# A Nanobody on a DUF3368 Domain: A Case Study in Interface Chemistry

The target is a bacterial DUF3368 domain-containing protein; the sequence used may be one domain of it. The binder is a nanobody, a single antibody domain that presents three variable loops, CDR1 to CDR3. Numbering runs sequentially along each chain and does not follow an antibody scheme.

Target sequence: MIISNATPLIAFAKINQLSLLRQIVGELTIPDAVAKEISDYTHNKTGFIDLEQETWINRQAITAKEQLALLLPSLDRGEAEVITLALEEKAKLVLIDELTGRKVAESLNLNVFGSVGILIKAKQLGEIEEVKPFLDAMLKQGIYFSQRFIDAVIQLMGEA

Starting nanobody sequence: QVQLVESGGGLVQAGGSLRLSCAASGFTFRTYSIHWYRQAPGKEREWVAAIVIIFDITHYADSVKGRFTISRDNAKNTVYLQMNSLKPEDTAVYYCNVFNVLTLGGEFDYWGQGTQVTVSS

The two are predicted to dock like this:
Amino acid sequence: MIISNATPLIAFAKINQLSLLRQIVGELTIPDAVAKEISDYTHNKTGFIDLEQETWINRQAITAKEQLALLLPSLDRGEAEVITLALEEKAKLVLIDELTGRKVAESLNLNVFGSVGILIKAKQLGEIEEVKPFLDAMLKQGIYFSQRFIDAVIQLMGEA
Amino acid sequence: QVQLVESGGGLVQAGGSLRLSCAASGFTFRTYSIHWYRQAPGKEREWVAAIVIIFDITHYADSVKGRFTISRDNAKNTVYLQMNSLKPEDTAVYYCNVFNVLTLGGEFDYWGQGTQVTVSS
């Protein structure tokens, strides 16, 4: 089971690459708070996701409300529910882009990727030739990357 | 607090070997990239090698390829740079850098203080 926060889903939707995300992960599960964040994202914006059409994205509620309450002081609700659900289900992987959520998940021994981690995996699997064009597409959609970050990814992936 | 400490530098004869260590504390580096950079006197800092630990992806600058090897010990939260067949032009301060290349948000870009490598001819 792979559980995702909203930010990675929206990032791939903004570049019209939900099909690539599906190809790498197969299926995703999102908790109720993440489903709400996605539904509240207006349908007239780039990055809109119609969850009824995306049948590979499953919705599942958390049950451990006491565990959720312990996380809420440090995390937003979406992140807290992702981590709670991942612990309940012994998830294979969580998708979290935010630094605080990532650090908490790692401290709980969860496997954590973010959006660029999926792109790196896609190249490793041969599903894409280069990561750089996808970073460029994300930049065009208003997703910020420093030049330092772009240079580091390009060097690491041998795409200089 | 996030900290990177390089060690293992020193003086070595040309053709010799050294192993540098980068010990990380304050975070678990498994899902980050670790980079080695170097800076010779009067020159700009140059990229040497990197690893994405969770994917076991490594890449090397052409100037060191075949001579340098990056490895890790996840239990010790430590990355190594094995430097073989050292040349005088490898003389530099070597820096470890941890960088967050797997996500969109938040800066996670920390540097160690560096360790001196001197290769005599």

The structures and the changes in binding described here are a computational model's predictions, not observations.

The target site combines helices, strands and the loops between them. Phe113, Ile120, Phe149, Ala152, Val153 and Leu156 give it greasy surface. Around them lie basic residues (Arg102, Lys103, Arg148) and acidic ones (Asp97, Glu106). Each variant below is compared with the parent, the best design up to that point.

## 1. Y32F / N97T / F99Y / G105R

The parent is the starting nanobody. In CDR1, its Tyr32 lies against the target's Arg102 and Glu106 and hydrogen-bonds to Glu106. The other edits are in CDR3, where Asn97 hydrogen-bonds to the target's Arg148, Phe99 covers Arg148, Phe149 and Ala152, and Gly105 makes only slight contact with Asp97.

The variant is predicted to bind far worse, and the parent is kept. The model does not place the new side chains reliably, so no replacement contacts can be read. Losing the polar groups of Tyr32 and Asn97 may contribute, but the edits cannot be separated.

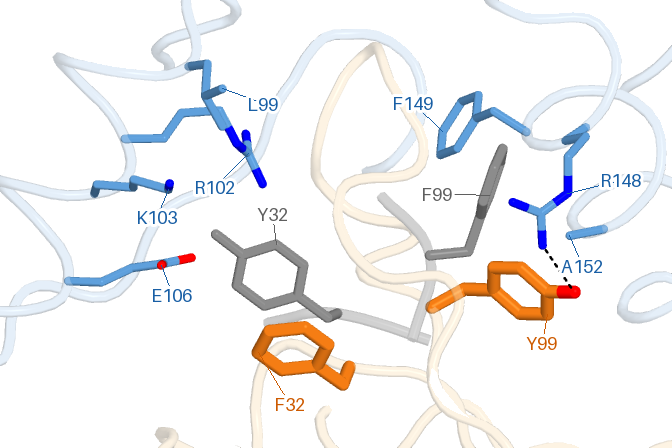
Y32F and F99Y near target residues Arg102, Glu106, Arg148 and Phe149, with the old side chains gray, the new ones orange and the target's residues blue. Dashes in these pictures mark polar contacts in a single prediction; only those that persist from model to model count as bonds in the text.

## 2. S33H / L102I

Ser33, in CDR1, makes marginal contact with the target's Leu156. Leu102, in CDR3, does more: its backbone hydrogen-bonds with the backbone of the target's Gly114, Val116 and Gly117, and its side chain rests on Gly117.

Predicted binding is much weaker, and the parent stays. The modelled pose is too uncertain to show what His33 or Ile102 would touch. Either edit could be responsible, and the contacts do not say which.

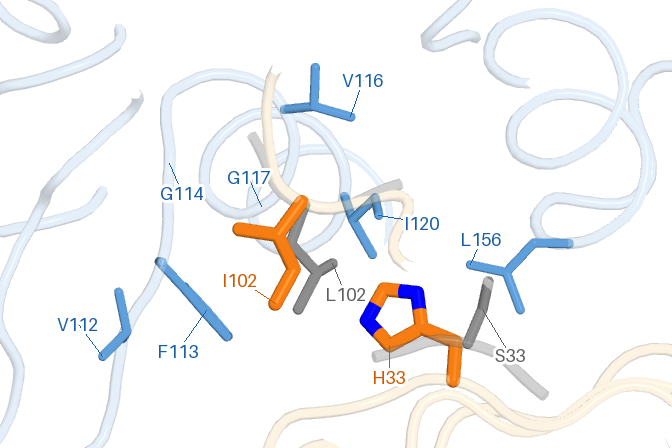
S33H and L102I near target residues Gly114, Val116, Gly117 and Leu156.

## 3. Y32F

Here the CDR1 edit is made alone. The binder's Tyr32 contacts the target's Arg102 and Glu106, with a hydrogen bond to Glu106.

The edit is predicted to weaken binding, so the parent remains. Phe32 keeps no lasting contact with the target. The two side chains differ only by a hydroxyl, so the loss probably reflects the missing polar partner for the acidic Glu106.

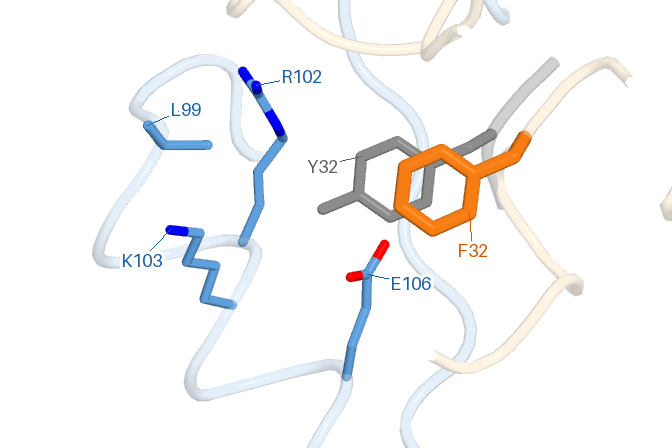
Y32F near target residues Arg102, Lys103 and Glu106.

## 4. F99Y / V101S / T103N / G106D

All these edits fall in CDR3. Phe99 covers the target's Arg148, Phe149 and Ala152; Val101 sits against Ala152 and Val153; Thr103 touches Asp97, Arg102 and Gly114. Gly106 has no lasting contact.

The model predicts a large loss of binding, and the parent is unchanged. The new side chains have no dependable placement. V101S puts a polar group where a greasy one met Ala152 and Val153, a plausible cost, though it is not isolated from the other edits.

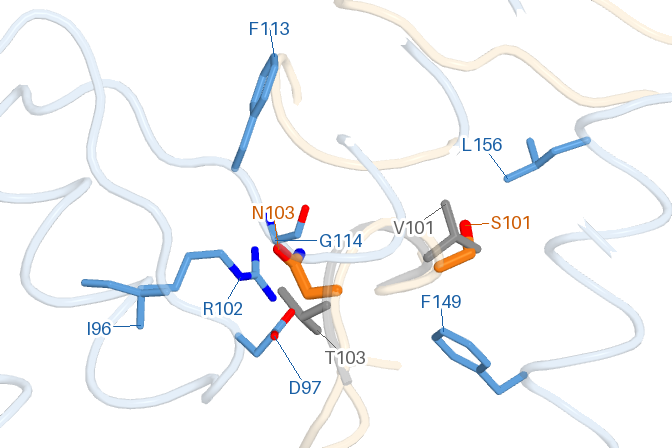
V101S and T103N near target residues Asp97, Arg102, Gly114 and Phe149.

## 5. N100F

Asn100, in CDR3, lightly touches the target's Arg102 and Phe149. The edit replaces it with a large aromatic residue.

The variant is predicted to bind worse, and the parent is retained. Yet Phe100 now lies firmly against Arg102, and the binder's framework Tyr37 gains a hydrogen bond to the target's Gln155. The contacts do not explain the loss.

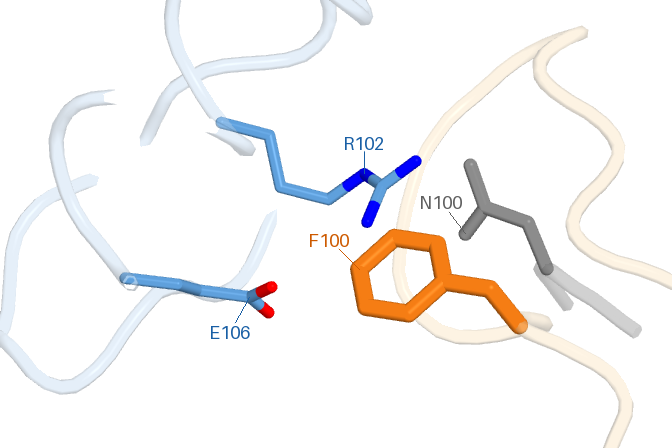
N100F near target residues Arg102 and Glu106.

## 6. G105S

Gly105, in CDR3, is only in slight contact with the target's Asp97. Serine adds a small polar side chain.

Predicted binding is about the same, and the parent is not replaced. Ser105 still makes just a light contact with Asp97. Elsewhere, the binder's His59 picks up Leu156 while Thr103 loses Arg102. A side chain this small probably fits without disturbing much.

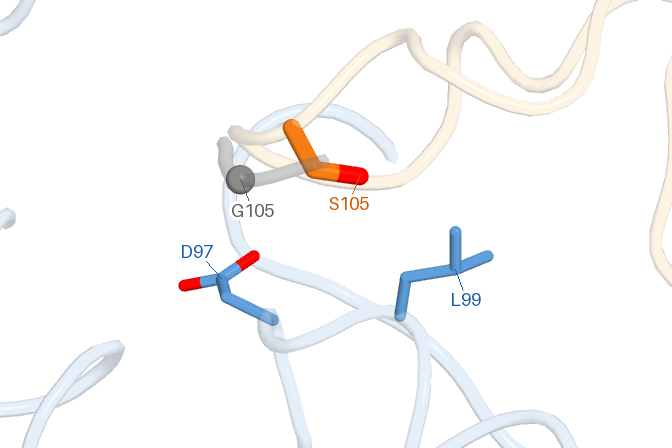
G105S near target residues Asp97 and Leu99.

## 7. L104W

The backbone of Leu104, in CDR3, hydrogen-bonds to the target's Asp97, and its side chain nestles among Asp97, Ser115, Ile143 and Phe145.

This edit is predicted to weaken binding greatly, and the parent stands. Trp104 still meets Asp97, Ile143 and Phe145 but loses Ser115 and the backbone hydrogen bond. His59 gains contact with the target's Leu156, which does not make up for it. Tryptophan is probably too bulky here.

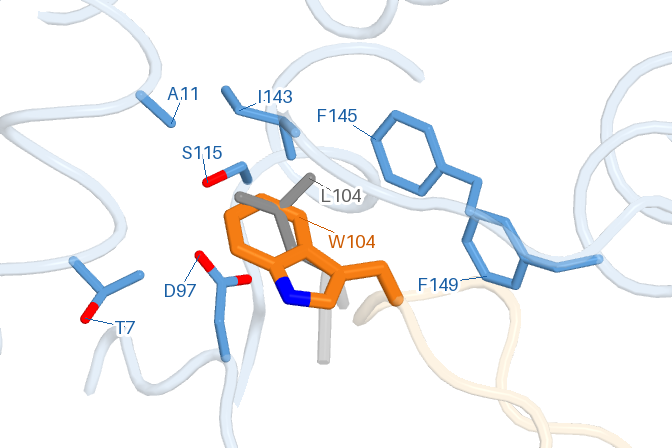
L104W near target residues Asp97, Ser115, Ile143 and Phe145.

## 8. T31Y / S33V / L102F / D109Q

In CDR1, Thr31 hydrogen-bonds to the target's Arg102 through both backbone and side chain, and to Glu106 through its side chain; Ser33 grazes Leu156. In CDR3, Leu102 pairs its backbone with Gly114, Val116 and Gly117 and rests on Gly117, while Asp109 forms a salt bridge with Arg148.

Predicted binding falls sharply, so the parent carries on. The altered residues cannot be placed with confidence. D109Q removes the negative charge facing Arg148, a likely contributor, but the other edits may matter as much.

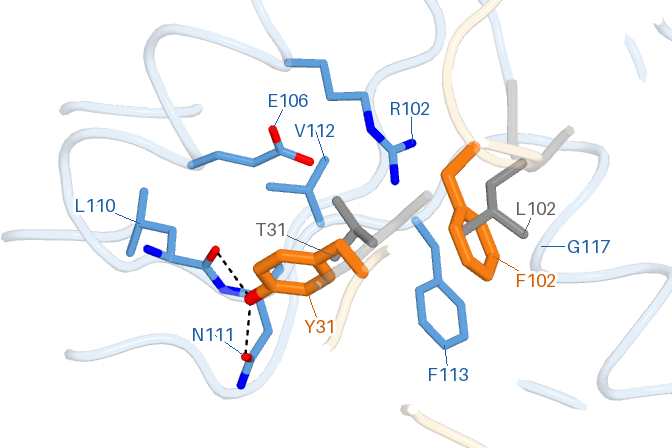
T31Y and L102F near target residues Arg102, Glu106, Phe113 and Gly117.

## 9. V101Y / L104D

Both positions are in CDR3. Val101 sits against the target's Ala152 and Val153. Leu104 fills the space beside Asp97, Ser115, Ile143 and Phe145, and its backbone hydrogen-bonds to Asp97.

The pair is predicted to bind far worse, leaving the parent in place. No trustworthy contacts emerge for either new residue. L104D brings a negative charge close to the target's own Asp97, so repulsion is a reasonable suspicion, though V101Y could also be at fault.

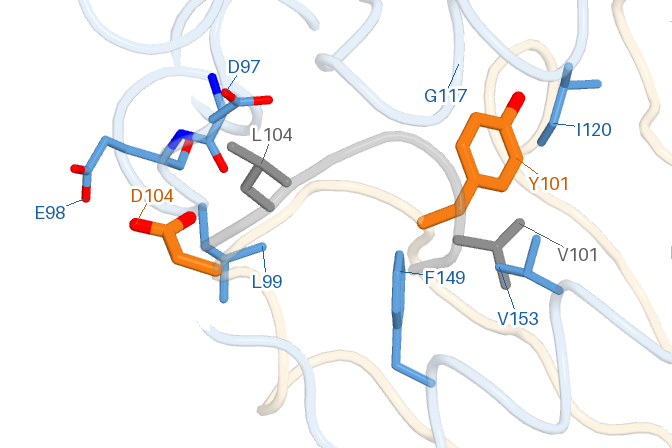
V101Y and L104D near target residues Asp97, Phe149 and Val153.

## 10. F99M / G105S

Phe99 covers the target's Arg148, Phe149 and Ala152, and Gly105 lightly touches Asp97. Both are in CDR3.

The variant is predicted to bind better and becomes the new parent, carrying both edits. Met99 keeps Phe149 and Ala152 but gives up Arg148; Ser105 has slight contact with Asp97 and Phe149. Because G105S alone changes little, the gain points towards F99M or the pairing. Methionine stays greasy without being aromatic, which may suit this patch.

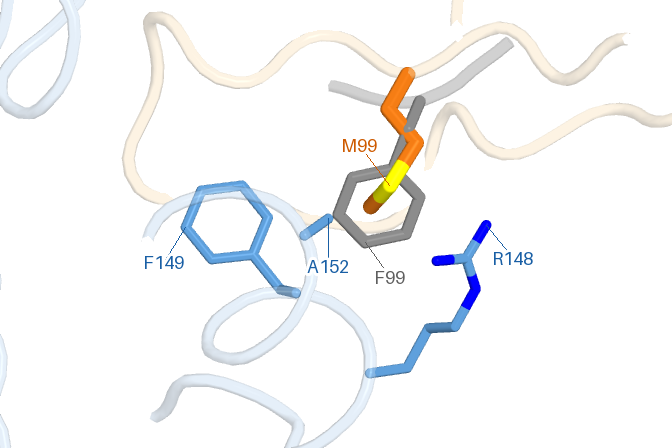
F99M near target residues Arg148, Phe149 and Ala152.

## 11. L102V / D109Q

In the new parent, the CDR3 residue Leu102 rests on the target's Phe113 and Gly117, and its backbone hydrogen-bonds with the backbone of Gly114, Ser115, Val116 and Gly117. Asp109 holds its salt bridge with Arg148.

A large predicted loss follows, and the parent is kept. Neither Val102 nor Gln109 has a reliable position. Valine is smaller than leucine and glutamine is uncharged, so either edit could plausibly cost binding.

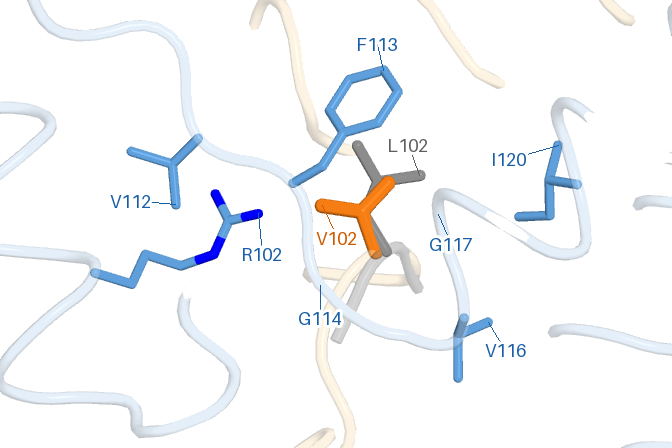
L102V near target residues Phe113, Gly114, Val116 and Gly117.

## 12. R30K / S33R / N100S / G106Y

In CDR1, Arg30 hydrogen-bonds to the target's Asn111 and Ser33 brushes Leu156. In CDR3, Asn100 lies against Arg102, and Gly106 has slight contact with Phe149.

Predicted binding is far weaker, and the parent does not change. The model gives no dependable view of the new contacts. S33R sets a large charged side chain near the greasy Leu156, which may be unfavorable, but nothing here isolates it.

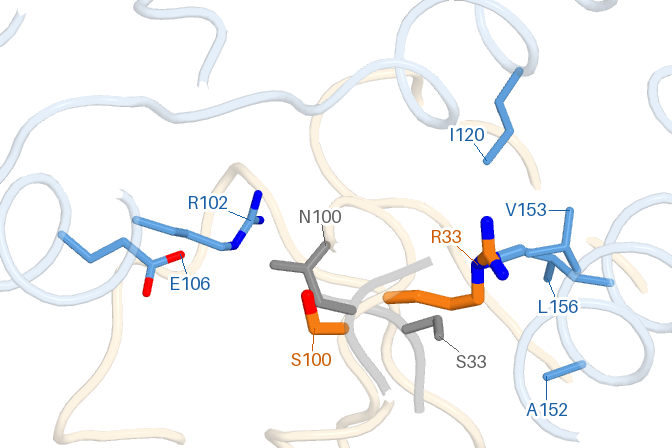
S33R and N100S near target residues Arg102, Ala152 and Leu156.

## 13. V52L

Val52, in CDR2, sits against the target's Leu156. Leucine is slightly larger and equally greasy.

The edit is predicted to strengthen binding, so Leu52 joins the parent. It reaches Ile120 as well as Leu156. The binder's Ile57 also gains Leu156, and Met99 regains Arg148; in exchange, Thr31 loses its hydrogen bond to Glu106 and Tyr32 its packing there. The added greasy contact is the likely benefit.

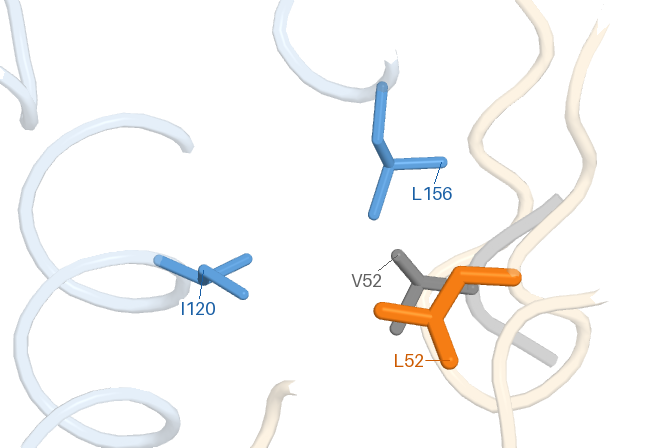
V52L near target residues Ile120 and Leu156.

## 14. F55L / N100F / E107G / F108D

Phe55, in CDR2, covers the target's Phe113, Ile120, Lys121 and Gln124, and its backbone hydrogen-bonds to Gln124. In CDR3, Asn100 lies against Arg102, Glu107 against Leu99, and Phe108 only skims Arg102.

There is a predicted gain, and all these edits enter the parent. Leu55 keeps the backbone bond and all its packing except that on Gln124. Phe100 stays on Arg102, Gly107 has no lasting contact, and Asp108 forms salt bridges with Arg102 and Lys103. Tyr37 gains a hydrogen bond to Gln155, Val101 gains Phe149, and the backbones of Ser105 and Asp97 now pair. Tyr32 loses its packing on Arg102 and its hydrogen bond to Glu106, and Trp111 loses Arg148. Asp108's charge opposite two basic residues is a likely help, but the edits are not separated.

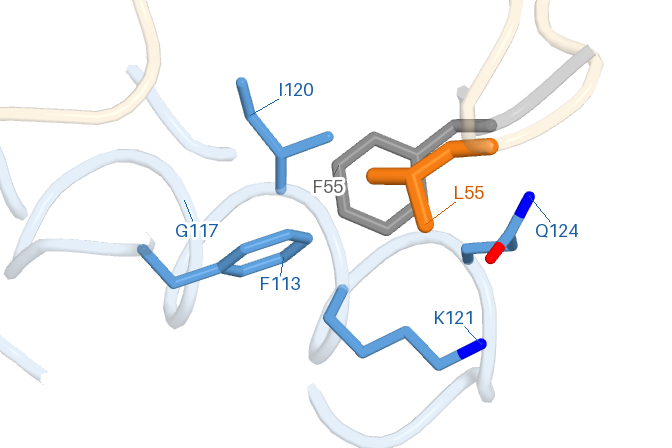
F55L near target residues Phe113, Ile120, Lys121 and Gln124.

## 15. T31Y / F100W / L102Y / D108W

Thr31, in CDR1, now has only slight contact with the target's Glu106. In CDR3, Phe100 lies on Arg102, Leu102 rests on Phe113 and Gly117 with backbone bonds to Gly114 and Gly117, and Asp108 bridges to Arg102 and Lys103.

The variant is predicted to bind far worse, and the parent holds. Tyr31 packs against Glu106, Trp100 adds Leu99, and Tyr102 keeps its packing while widening its backbone pairing to Ser115 and Val116. Tyr32 regains its hydrogen bond to Glu106. However, Trp108 merely grazes the basic pair, Arg30 loses Asn111, Val101 loses Phe149, and Ser105 loses its backbone pairing with Asp97. Removing Asp108's charge is a probable cost, though not an isolated one.

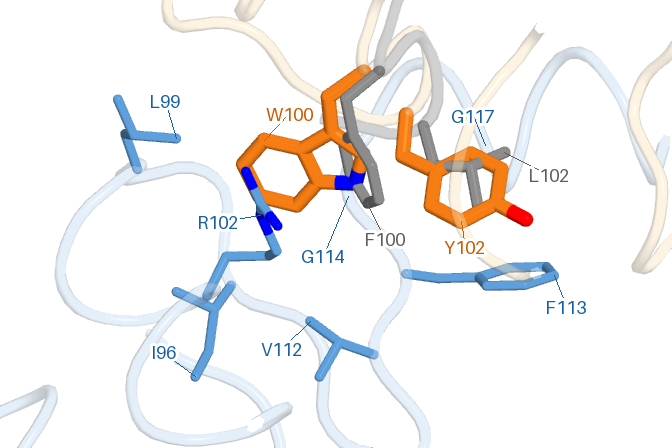
F100W and L102Y near target residues Leu99, Arg102, Phe113 and Gly117.

## 16. T31N / Y32A / F100N / L104I

In CDR1, Thr31 lightly touches the target's Glu106, and Tyr32 has slight contact with Arg102, Lys103 and Glu106. In CDR3, Phe100 lies on Arg102, while Leu104 sits among Asp97, Ser115, Ile143 and Phe145 with its backbone bonded to Asp97.

Predicted binding is essentially unchanged, and the parent stays. Asn31 gains a hydrogen bond to Glu106, Ala32 has no lasting contact, Asn100 still meets Arg102, and Ile104 preserves every contact of Leu104. Leu52 gains Ile120 and Thr103 gains Arg102, while Tyr37 loses Gln155 and Val101 loses Phe149. Leucine and isoleucine are alike in size and greasiness, which probably explains why position 104 is undisturbed.

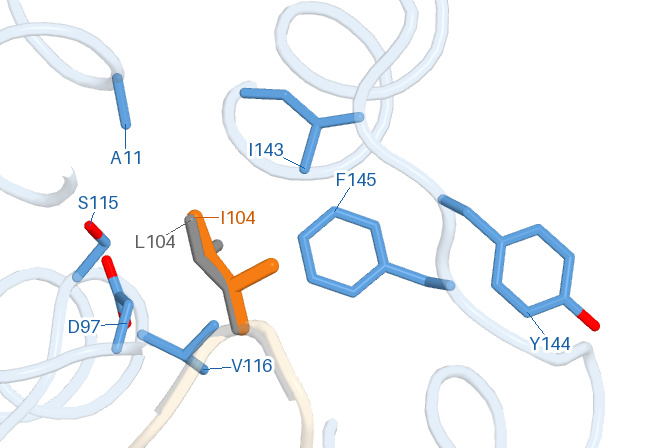
L104I near target residues Asp97, Ser115, Ile143 and Phe145.

## The best design and what this target wants

The best design is the parent formed in section 14. It carries V52L, F55L, F99M, N100F, G105S, E107G and F108D, and is predicted to bind far better than the starting nanobody.

Best nanobody sequence: QVQLVESGGGLVQAGGSLRLSCAASGFTFRTYSIHWYRQAPGKEREWVAAILIILDITHYADSVKGRFTISRDNAKNTVYLQMNSLKPEDTAVYYCNVMFVLTLSGGDDYWGQGTQVTVSS

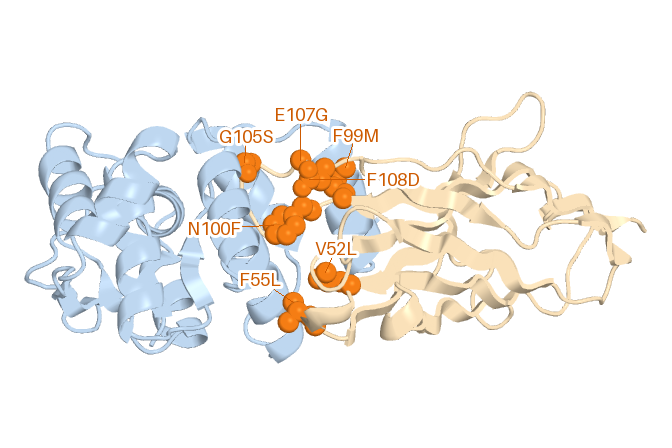
The whole complex, with the target pale blue, the binder pale orange and the side chains that differ from the start shown as orange spheres.

The predictions favor a greasy core ringed by well-placed charge. In the binder's CDR2, leucine at 52 suits the target's Leu156, the clearest single-edit gain. Leucine at 55 is compatible with Phe113, Ile120 and Lys121, though it was tested only alongside other edits. In CDR3, methionine at 99 appears to suit Phe149 and Ala152.

Position 104 wants a mid-sized greasy side chain beside Ile143 and Phe145: leucine serves, isoleucine is tolerated in combination, and tryptophan is predicted to be costly. Aspartate there also came with a large loss, but in company. Leucine at 102 is the safest choice, since every variant replacing it fared far worse, always with other edits present.

Acidic residues at 108 and 109 match the target's Arg102, Lys103 and Arg148. Variants that removed either charge fared far worse, again never in isolation.

Some positions depend on context. Tyr32 matters in the starting design, yet alanine is tolerated in a later combination, once its contacts have faded. Phe100 is predicted to hurt alone but sits within an improved group. Serine at 105 is harmless by itself. Replacing Ser33 is best avoided until it is tested alone, because every variant that did so lost heavily.